Biochemist: The target is an FAS1-like dehydratase domain-containing protein from Actinomycetes, possibly just one domain of it: MAARGAGGGRGVSGADWDQQLADLVGAVGTRLRERTDTVERRHLEDFLAAVDEVDPGSADDEVPPTYVACFLDEPPPLPEAWACGHGWLNGGDRFEHHHPVRVGDTLTSATRLVDVVGKEGRSGRMAILTFETDFVDAEGRTAVRHVGTRIRR

The starting minibinder is: GVKIVDFEYEAYFSDDDNGSLIVRIEGPNGPLQFEVEGITKIQQLAFYYIMQLLVEIENEDDPKEKKRLKKKALRAAKKNFDEEVVEALEKYI

The two are predicted to dock like this:
């Protein structure tokens, strides 16, 4: 297909950005990766100690609300073929807790690219990507949904 | 019901374990601003834990409980970050 001879048609970085953004937008809806993790008592205890939590107080070994972040990919698992810009900035995080997560639970999570918006900012063009990761428990329920806003430029 | 923790911020995390945390969060009483170079994964998780506490503080009406949550956030920050970060957080909350 398109012969991509070195130097042919080059010279417009704005056009390269537009094509990279279009490819990224076309990838919306794609499942980027799946993984399975088990909540380990020692790992939770290490985290609680690290944040100086002196009273775990959790009924039935329930983990703190943002604990599942330890199972997220940072940076997001975006394939190189869909790179638009470079580097990563974080814009925000949302954690929705539908069911408790406890020590010993096995969570299967899948990360999807759910939105892409191009913007012109003071520092130039940027792509704002939204990633959704559902942490599904052994009963097939989404226990936690994470929605991450991540920025390329 | 459904418990939601939701926070917006500007930060940069690098692609490796030695990333940088550069935070600027606007608030009703002024910004929270600080920079930390070469953070660990545990420090990143501690940052999320602190952000969770800031959301809880903002939504808490009881002054006694709000004070307790502030102390908790400062303890976590003191354990994981330098005095400069702790001072910035203390001013913010």
């Amino acid at each position: 297909m398109a012969a991509r001879g070195a130097g042919g048609g080059r010279g417009v970085s704005g056009a390269d950005w537009d094509q990279q953004l279009a490819d990224l937008v076309g990838a919306v809806g794609t499942r980027l990766r799946e993984r399975t993790d088990t909540v380990e008592r020692r790992h939770l205890e290490d985290f609680l100690a690290a944040v100086d939590e002196v009273d775990p107080g959790s009924a039935d070994d329930e983990v703190p609300p943002t604990y599942v972040a330890c199972f997220l990919d940072e940076p997001p698992p975006l394939p190189e073929a869909w790179a638009c810009g470079h580097g990563w900035l974080n814009g925000g995080d949302r954690f929705e807790h539908h069911h408790p997560v406890r020590v010993g639970d096995t969570l299967t999570s899948a990360t999807r690219l759910v939105d892409v918006v191009g913007k012109e900012g003071r520092s130039g063009r940027m792509a704002i990507l939204t990633f959704e990761t559902d942490f599904v428990d052994a009963e097939g329920r989404t226990a936690v949904r994470h929605v991450g806003t991540r920025i390329r430029r | 019901g459904v418990k939601i923790v939701d926070f917006e911020y500007e930060a940069y995390f690098s692609d490796d374990d030695n990333g940088s945390l550069i935070v600027r969060i606007e608030g009703p009483n002024g910004p929270l601003q600080f920079e930390v170079e070469g953070i660990t994964k545990i420090q990143q998780l501690a940052f999320y834990y602190i952000m969770q506490l800031l959301v809880e503080i903002e939504n808490e009406d009881d002054p006694k409980e709000k004070k307790r949550l502030k102390k908790k956030a400062l303890r976590a920050a003191k354990k994981n970050f330098d005095e400069e970060v702790v001072e910035a957080l203390e001013k913010y909350i």

Structural biologist: All structures and binding effects here are predicted; none come from measurements.

Biochemist: What does Tyr49→Met + Lys79→Ser do to the binder?

Structural biologist: It is predicted to weaken binding greatly. Met49 still meets target Phe47 and Val51 and reaches Pro64, but lacks tyrosine's hydrogen bond to Glu53. Ser79 only grazes target Asp52, where lysine rested. Either loss could matter.

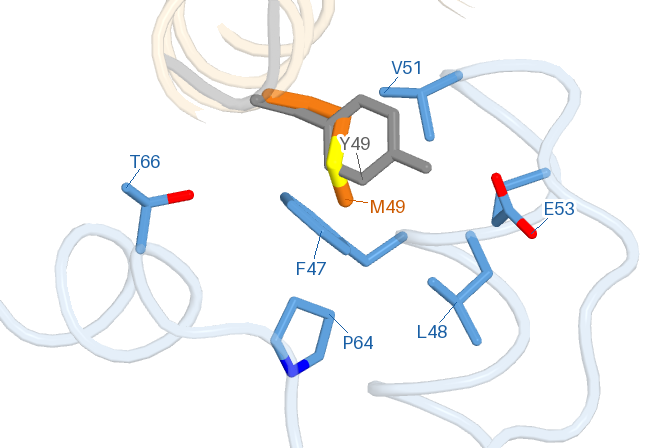
Tyr49→Met near target Phe47, Val51 and Glu53, with the old side chain gray, the new one orange and target residues blue. In every panel, a dashed line is a polar contact in that particular model; the discussion ignores those that don't recur across predictions.

Biochemist: And Tyr48→Lys, in the first helix?

Structural biologist: That is predicted to improve binding, and it becomes the working design. Tyrosine touched target Ala69 and Asp93 and hydrogen-bonded to Glu74. Lysine forms salt bridges with both acidic residues, which apparently outweighs having the target's positive Arg150 nearby.

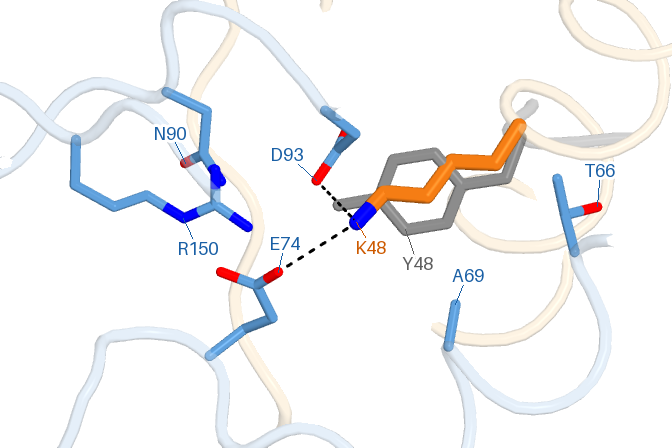
Tyr48→Lys with target Glu74, Asp93 and Arg150.

Biochemist: What about Ile4→His + Glu10→Gln?

Structural biologist: The pair underperforms the working design in silico. Ile4, on the first strand, lay against target Arg94, and Glu10 brushed Arg153. Neither replacement holds a steady contact, and binder Tyr9 loses its backbone hydrogen bond to target Gly91.

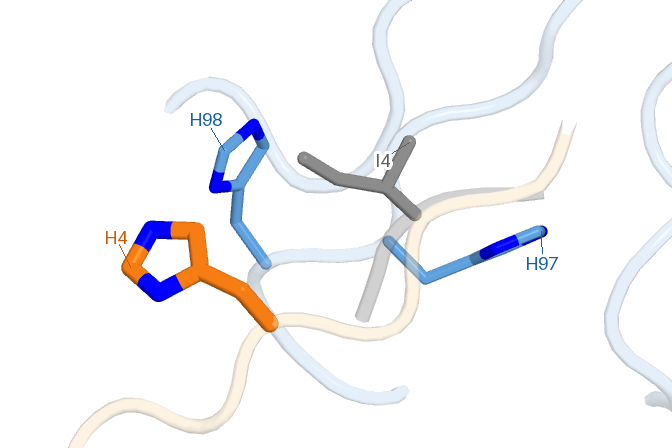
Ile4→His near target His97 and His98, with the old binder overlaid on the new pose.

Biochemist: How does Phe7→His + Glu10→Tyr fare?

Structural biologist: It is expected to be a weaker binder. Phe7 paired its backbone with target Asp93 and leaned on Phe95. The more polar histidine does neither, while Tyr10 stays peripheral. Binder Asp6 also loses its salt bridge to target Arg94, suggesting a loosened strand.

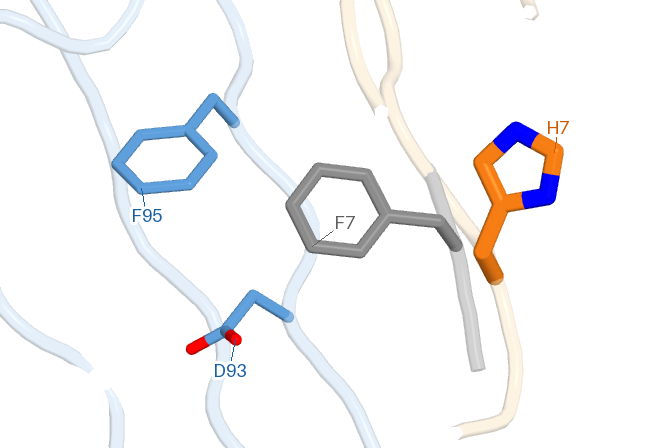
Phe7→His with target Asp93 and Phe95.

Biochemist: And Tyr9→His + Phe13→Thr, both in loops?

Structural biologist: They are predicted to destabilize the complex. His9 hydrogen-bonds to target Asn90 but drops tyrosine's bonds to Gly91 and Asp93. Thr13 trades phenylalanine's contacts with target Glu74 and Asn90 for a backbone bond to Trp88, which seemingly doesn't compensate.

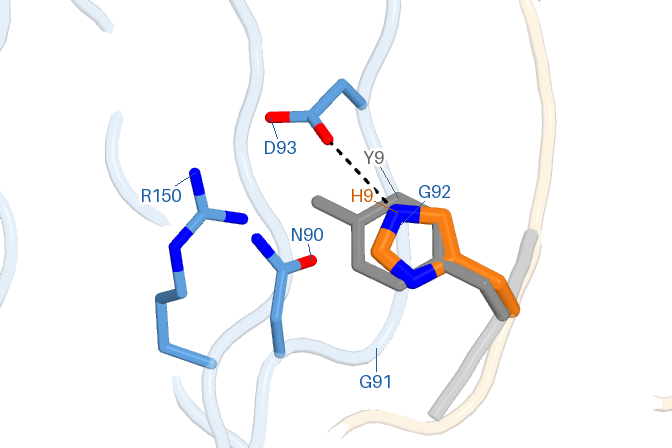
Tyr9→His beside target Asn90, Gly91 and Asp93.

Biochemist: What happens with Phe7→Ile + Phe13→His?

Structural biologist: Binding is predicted to weaken. Ile7 keeps the backbone bond to target Asp93 but misses Phe95, so being hydrophobic may not suffice here. His13 leaves target Glu74 and Asn90 and only skims Trp88.

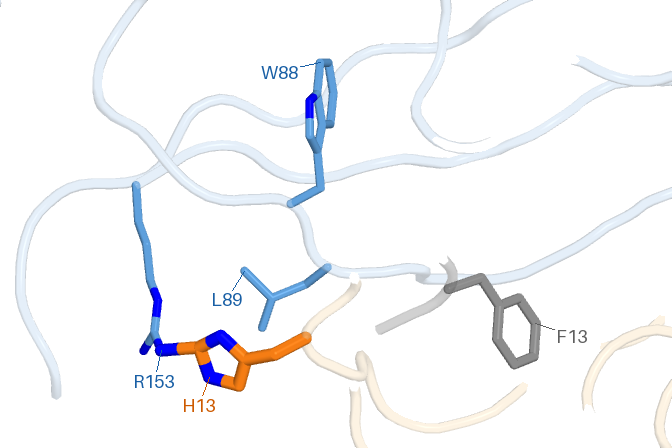
Phe13→His near target Trp88 and Leu89, with the old binder overlaid on the new pose.

Biochemist: And Phe7→Val + Arg75→Met?

Structural biologist: This also underperforms in silico. Valine preserves the strand pairing without reaching target Phe95. In the second helix, Met75 cannot replace arginine's hydrogen bond to the backbone of target Asp52. Their separate effects are unknown.

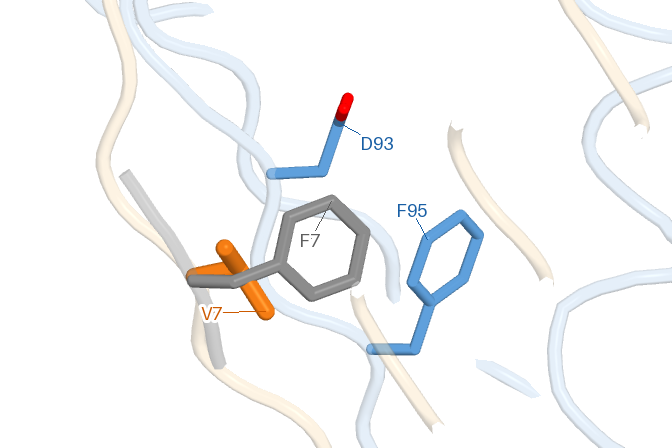
Phe7→Val with target Asp93 and Phe95.

Biochemist: What does Tyr9→Ser do alone?

Structural biologist: It is predicted to impair binding. The backbone bond to target Gly91 survives, but the ring's contacts with Asn90, Gly92 and Asp93 go, as does the hydrogen bond to Asp93. Serine's hydroxyl presumably sits on too short a side chain.

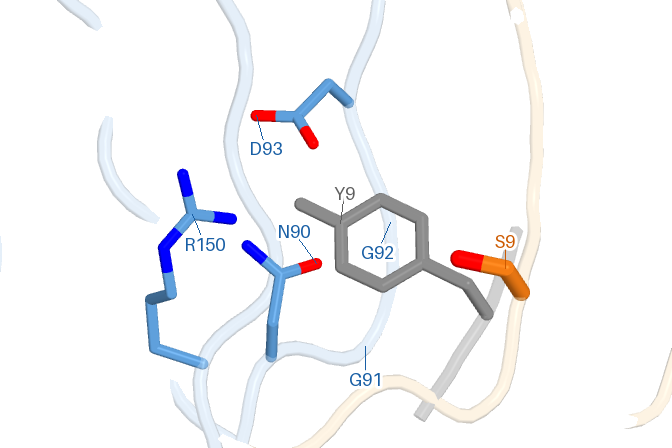
Tyr9→Ser beside target Asn90, Gly92 and Asp93.

Biochemist: How about Tyr49→Asp?

Structural biologist: Expect a far weaker binder. Of tyrosine's nonpolar partners on the target, Phe47, Val51 and Pro64, aspartate retains only Val51. It also puts negative charge near Glu53 in place of a hydrogen bond, probably adding repulsion to the lost packing.

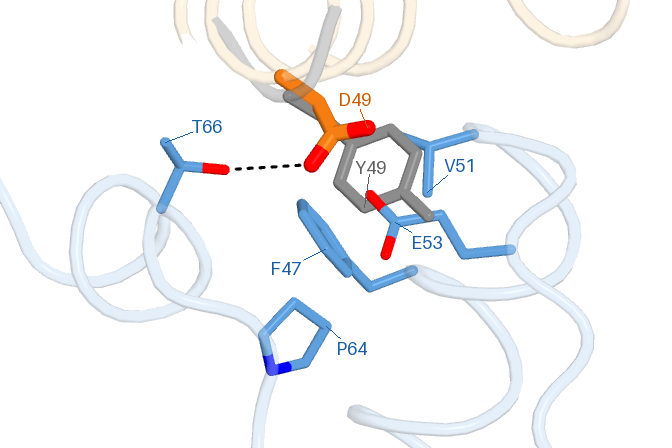
Tyr49→Asp among target Phe47, Val51, Glu53 and Pro64.

Biochemist: And Ile4→Tyr + Phe13→His?

Structural biologist: The combination is predicted to destabilize the complex. Position 4 shifts from target Arg94 to Glu96, and position 13 from Glu74 and Asn90 to Trp88. The Asp6 salt bridge and Tyr9 backbone bond to the target also disappear, so the disturbance seems to spread.

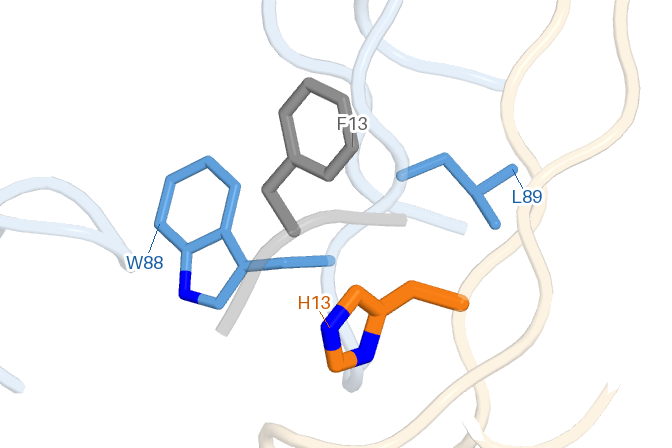
Phe13→His beside target Trp88 and Leu89, with the old binder overlaid on the new pose.

Biochemist: What about Val5→Ile + Asp6→Glu, on the first strand?

Structural biologist: This outperforms the working design in silico and replaces it. Ile5 keeps the backbone pairing with target Phe95, though not valine's contact with His97, and Glu6 keeps the salt bridge to Arg94. The contacts don't explain the gain, and neither edit can be credited alone.

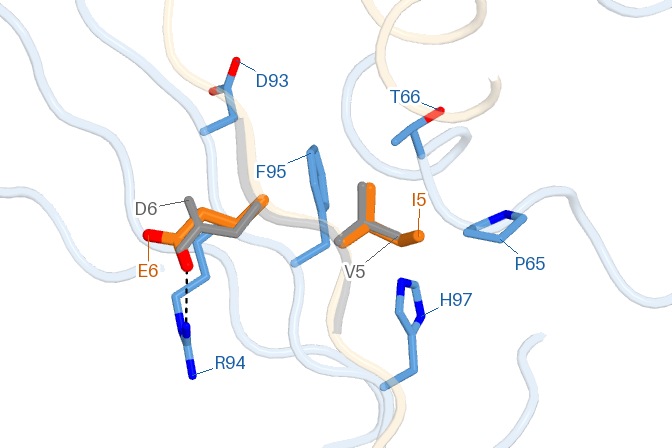
Val5→Ile + Asp6→Glu with target Arg94, Phe95 and His97.

Biochemist: Then Ile5→Val + Tyr9→Pro?

Structural biologist: That is predicted to impair binding severely. Val5 touches target Phe95 and His97, but Pro9 gives up tyrosine's hydrogen bonds to Asn90, Gly91 and Asp93. Proline lacks a backbone NH and restricts the loop, making it the likelier cause, although it isn't isolated.

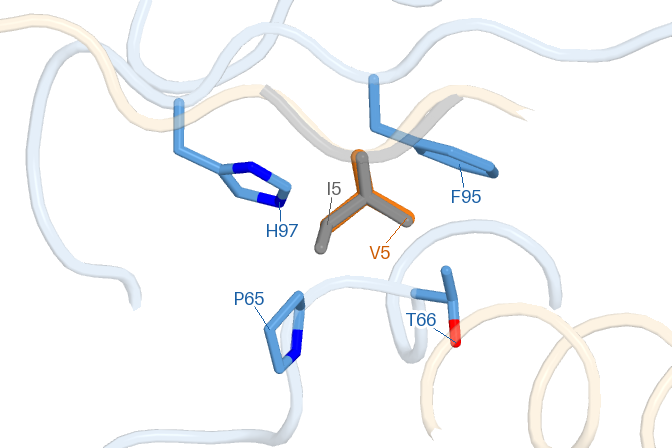
Ile5→Val with target Phe95 and His97.

Biochemist: How does Ser14→Lys + Gln52→Trp compare?

Structural biologist: It is expected to be a weaker binder. Ser14 was marginal at the interface, and lysine finds no lasting partner. Gln52, in the first helix, hydrogen-bonded to both the side chain and backbone of target Thr66. Tryptophan keeps only the Pro65 contact, so bulk seems a poor substitute.

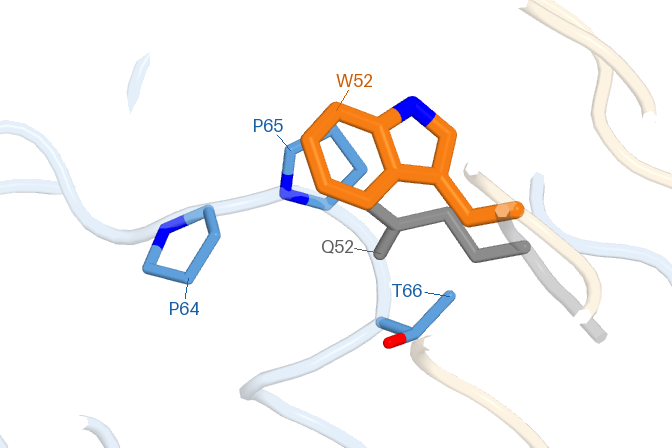
Gln52→Trp beside target Pro65 and Thr66.

Biochemist: And Lys3→Glu + Leu45→Met?

Structural biologist: Together they are predicted to weaken binding. Glu3 still pairs with target His97, while Met45 keeps leucine's partners, Phe47, Ala69 and Cys70, and adds Tyr67. These contacts don't explain the decline, though binder Arg68 does lose a salt bridge to target Asp55.

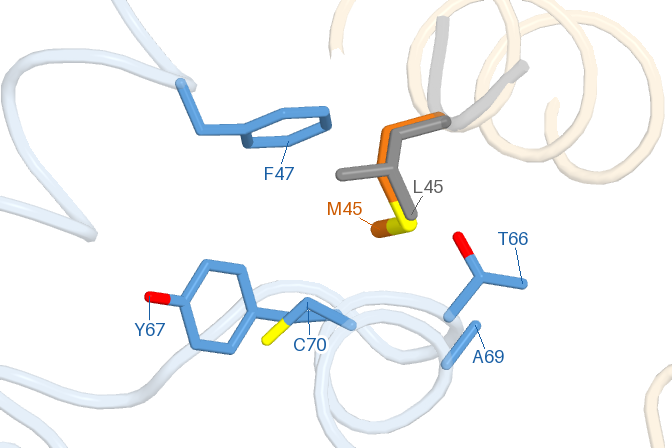
Leu45→Met among target Phe47, Tyr67, Ala69 and Cys70.

Biochemist: What comes of Lys3→Phe + Phe7→Lys?

Structural biologist: The design underperforms badly in silico. Position 3 now pairs its backbone with target Phe95 instead of His97, and Lys7 loses phenylalanine's hold on Asp93 and Phe95. The strand appears to have slipped out of register.

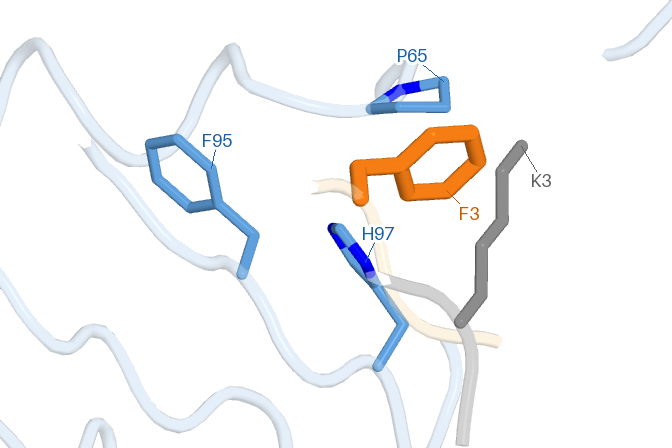
Lys3→Phe near target Pro65, Phe95 and His97, with the old binder overlaid on the new pose.

Biochemist: And Phe13→Met by itself?

Structural biologist: It is predicted to impair binding. Methionine lies against target Trp88 and bonds to its backbone, abandoning Glu74 and Asn90. Threonine and histidine also left those residues, which suggests the phenyl ring suits that spot better.

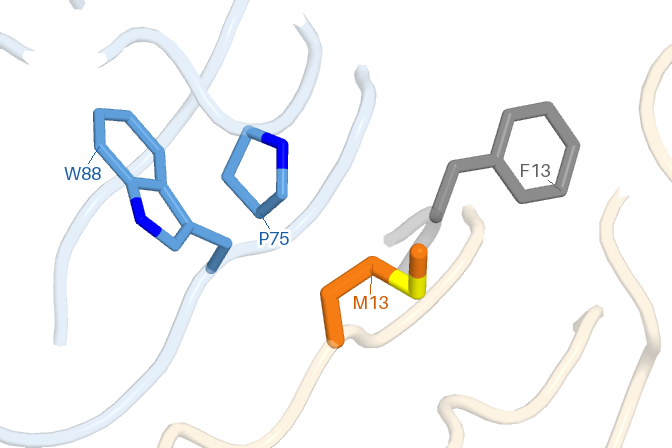
Phe13→Met with target Pro75 and Trp88.

Biochemist: What about Val2→Pro + Tyr9→Phe?

Structural biologist: They are predicted to destabilize the complex substantially. Pro2 retains target His98 but loses Glu96. Phe9 touches only target Asn90, with none of tyrosine's hydrogen bonds. The hydroxyl may anchor the ring, but the proline could contribute too.

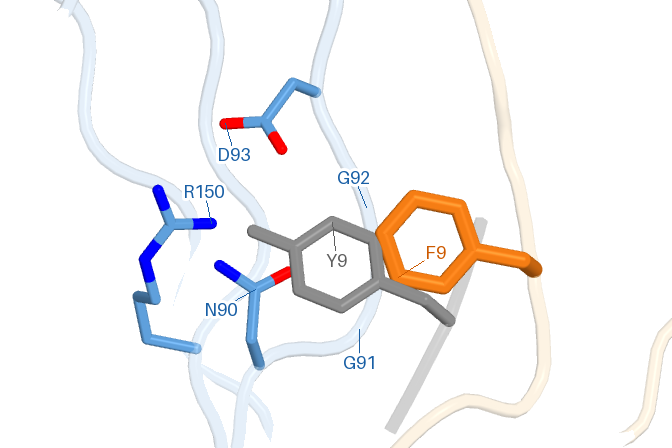
Tyr9→Phe beside target Asn90, Gly91 and Asp93.

Biochemist: And Tyr49→Asn?

Structural biologist: Binding is predicted to weaken sharply. Asparagine keeps target Val51 but loses Phe47, Pro64 and the Glu53 hydrogen bond. Since it is neutral, repulsion alone probably doesn't account for the aspartate result; both lack tyrosine's ring and reach.

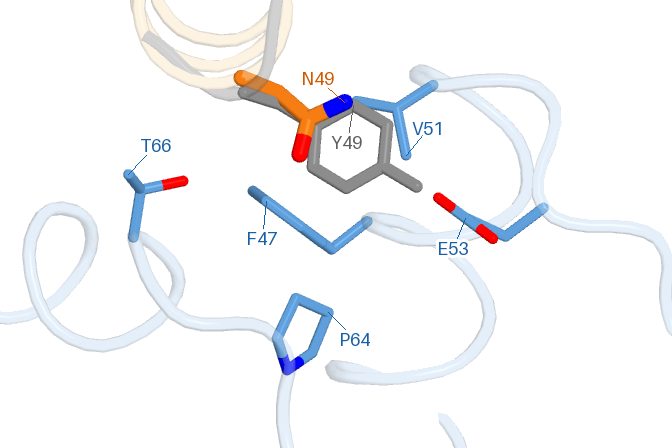
Tyr49→Asn among target Phe47, Val51, Glu53 and Pro64.

Biochemist: Which design is best overall?

Structural biologist: The one carrying Val5→Ile + Asp6→Glu + Tyr48→Lys. It is expected to be a much stronger binder than the start, and its interface is predicted with confidence: GVKIIEFEYEAYFSDDDNGSLIVRIEGPNGPLQFEVEGITKIQQLAFKYIMQLLVEIENEDDPKEKKRLKKKALRAAKKNFDEEVVEALEKYI

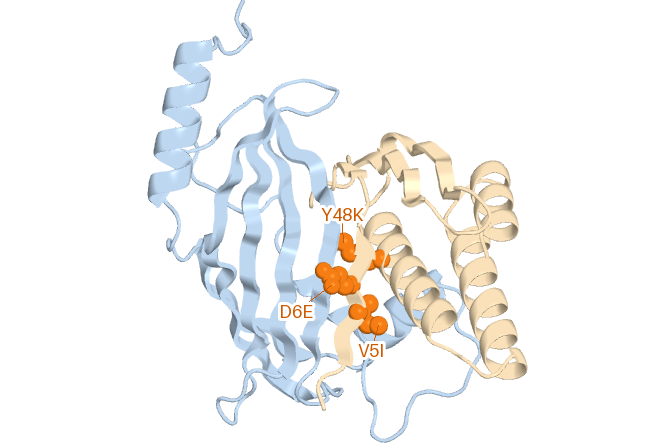
The whole final complex, with the target pale blue, the binder pale orange and side chains that differ from the start as orange spheres.

Biochemist: So what does this target want from a binder?

Structural biologist: The predictions favor a strand paired in register with the target's Asp93, Phe95 and His97. Along it, they favor Ile5 and Glu6 together, the acid facing target Arg94, and a phenyl ring at position 7 against target Phe95. In the loops, Tyr9 supplies both ring and hydroxyl to target Asn90 through Asp93, and Phe13 covers Glu74 and Asn90.

On the helices, they favor positive Lys48 between target Glu74 and Asp93, and Tyr49 spanning the nonpolar patch at Phe47, Val51 and Pro64 while bonding to Glu53. Gln52 offers hydrogen bonds to target Thr66, and basic residues on the second helix face Asp52, Glu53 and Asp55, though these were never changed alone.

They argue against short polar side chains at binder positions 9 and 49, and against methionine at 13. With less certainty, since the edits came in pairs, they also disfavor replacing Phe7, putting proline at 9 or adding bulk at 52.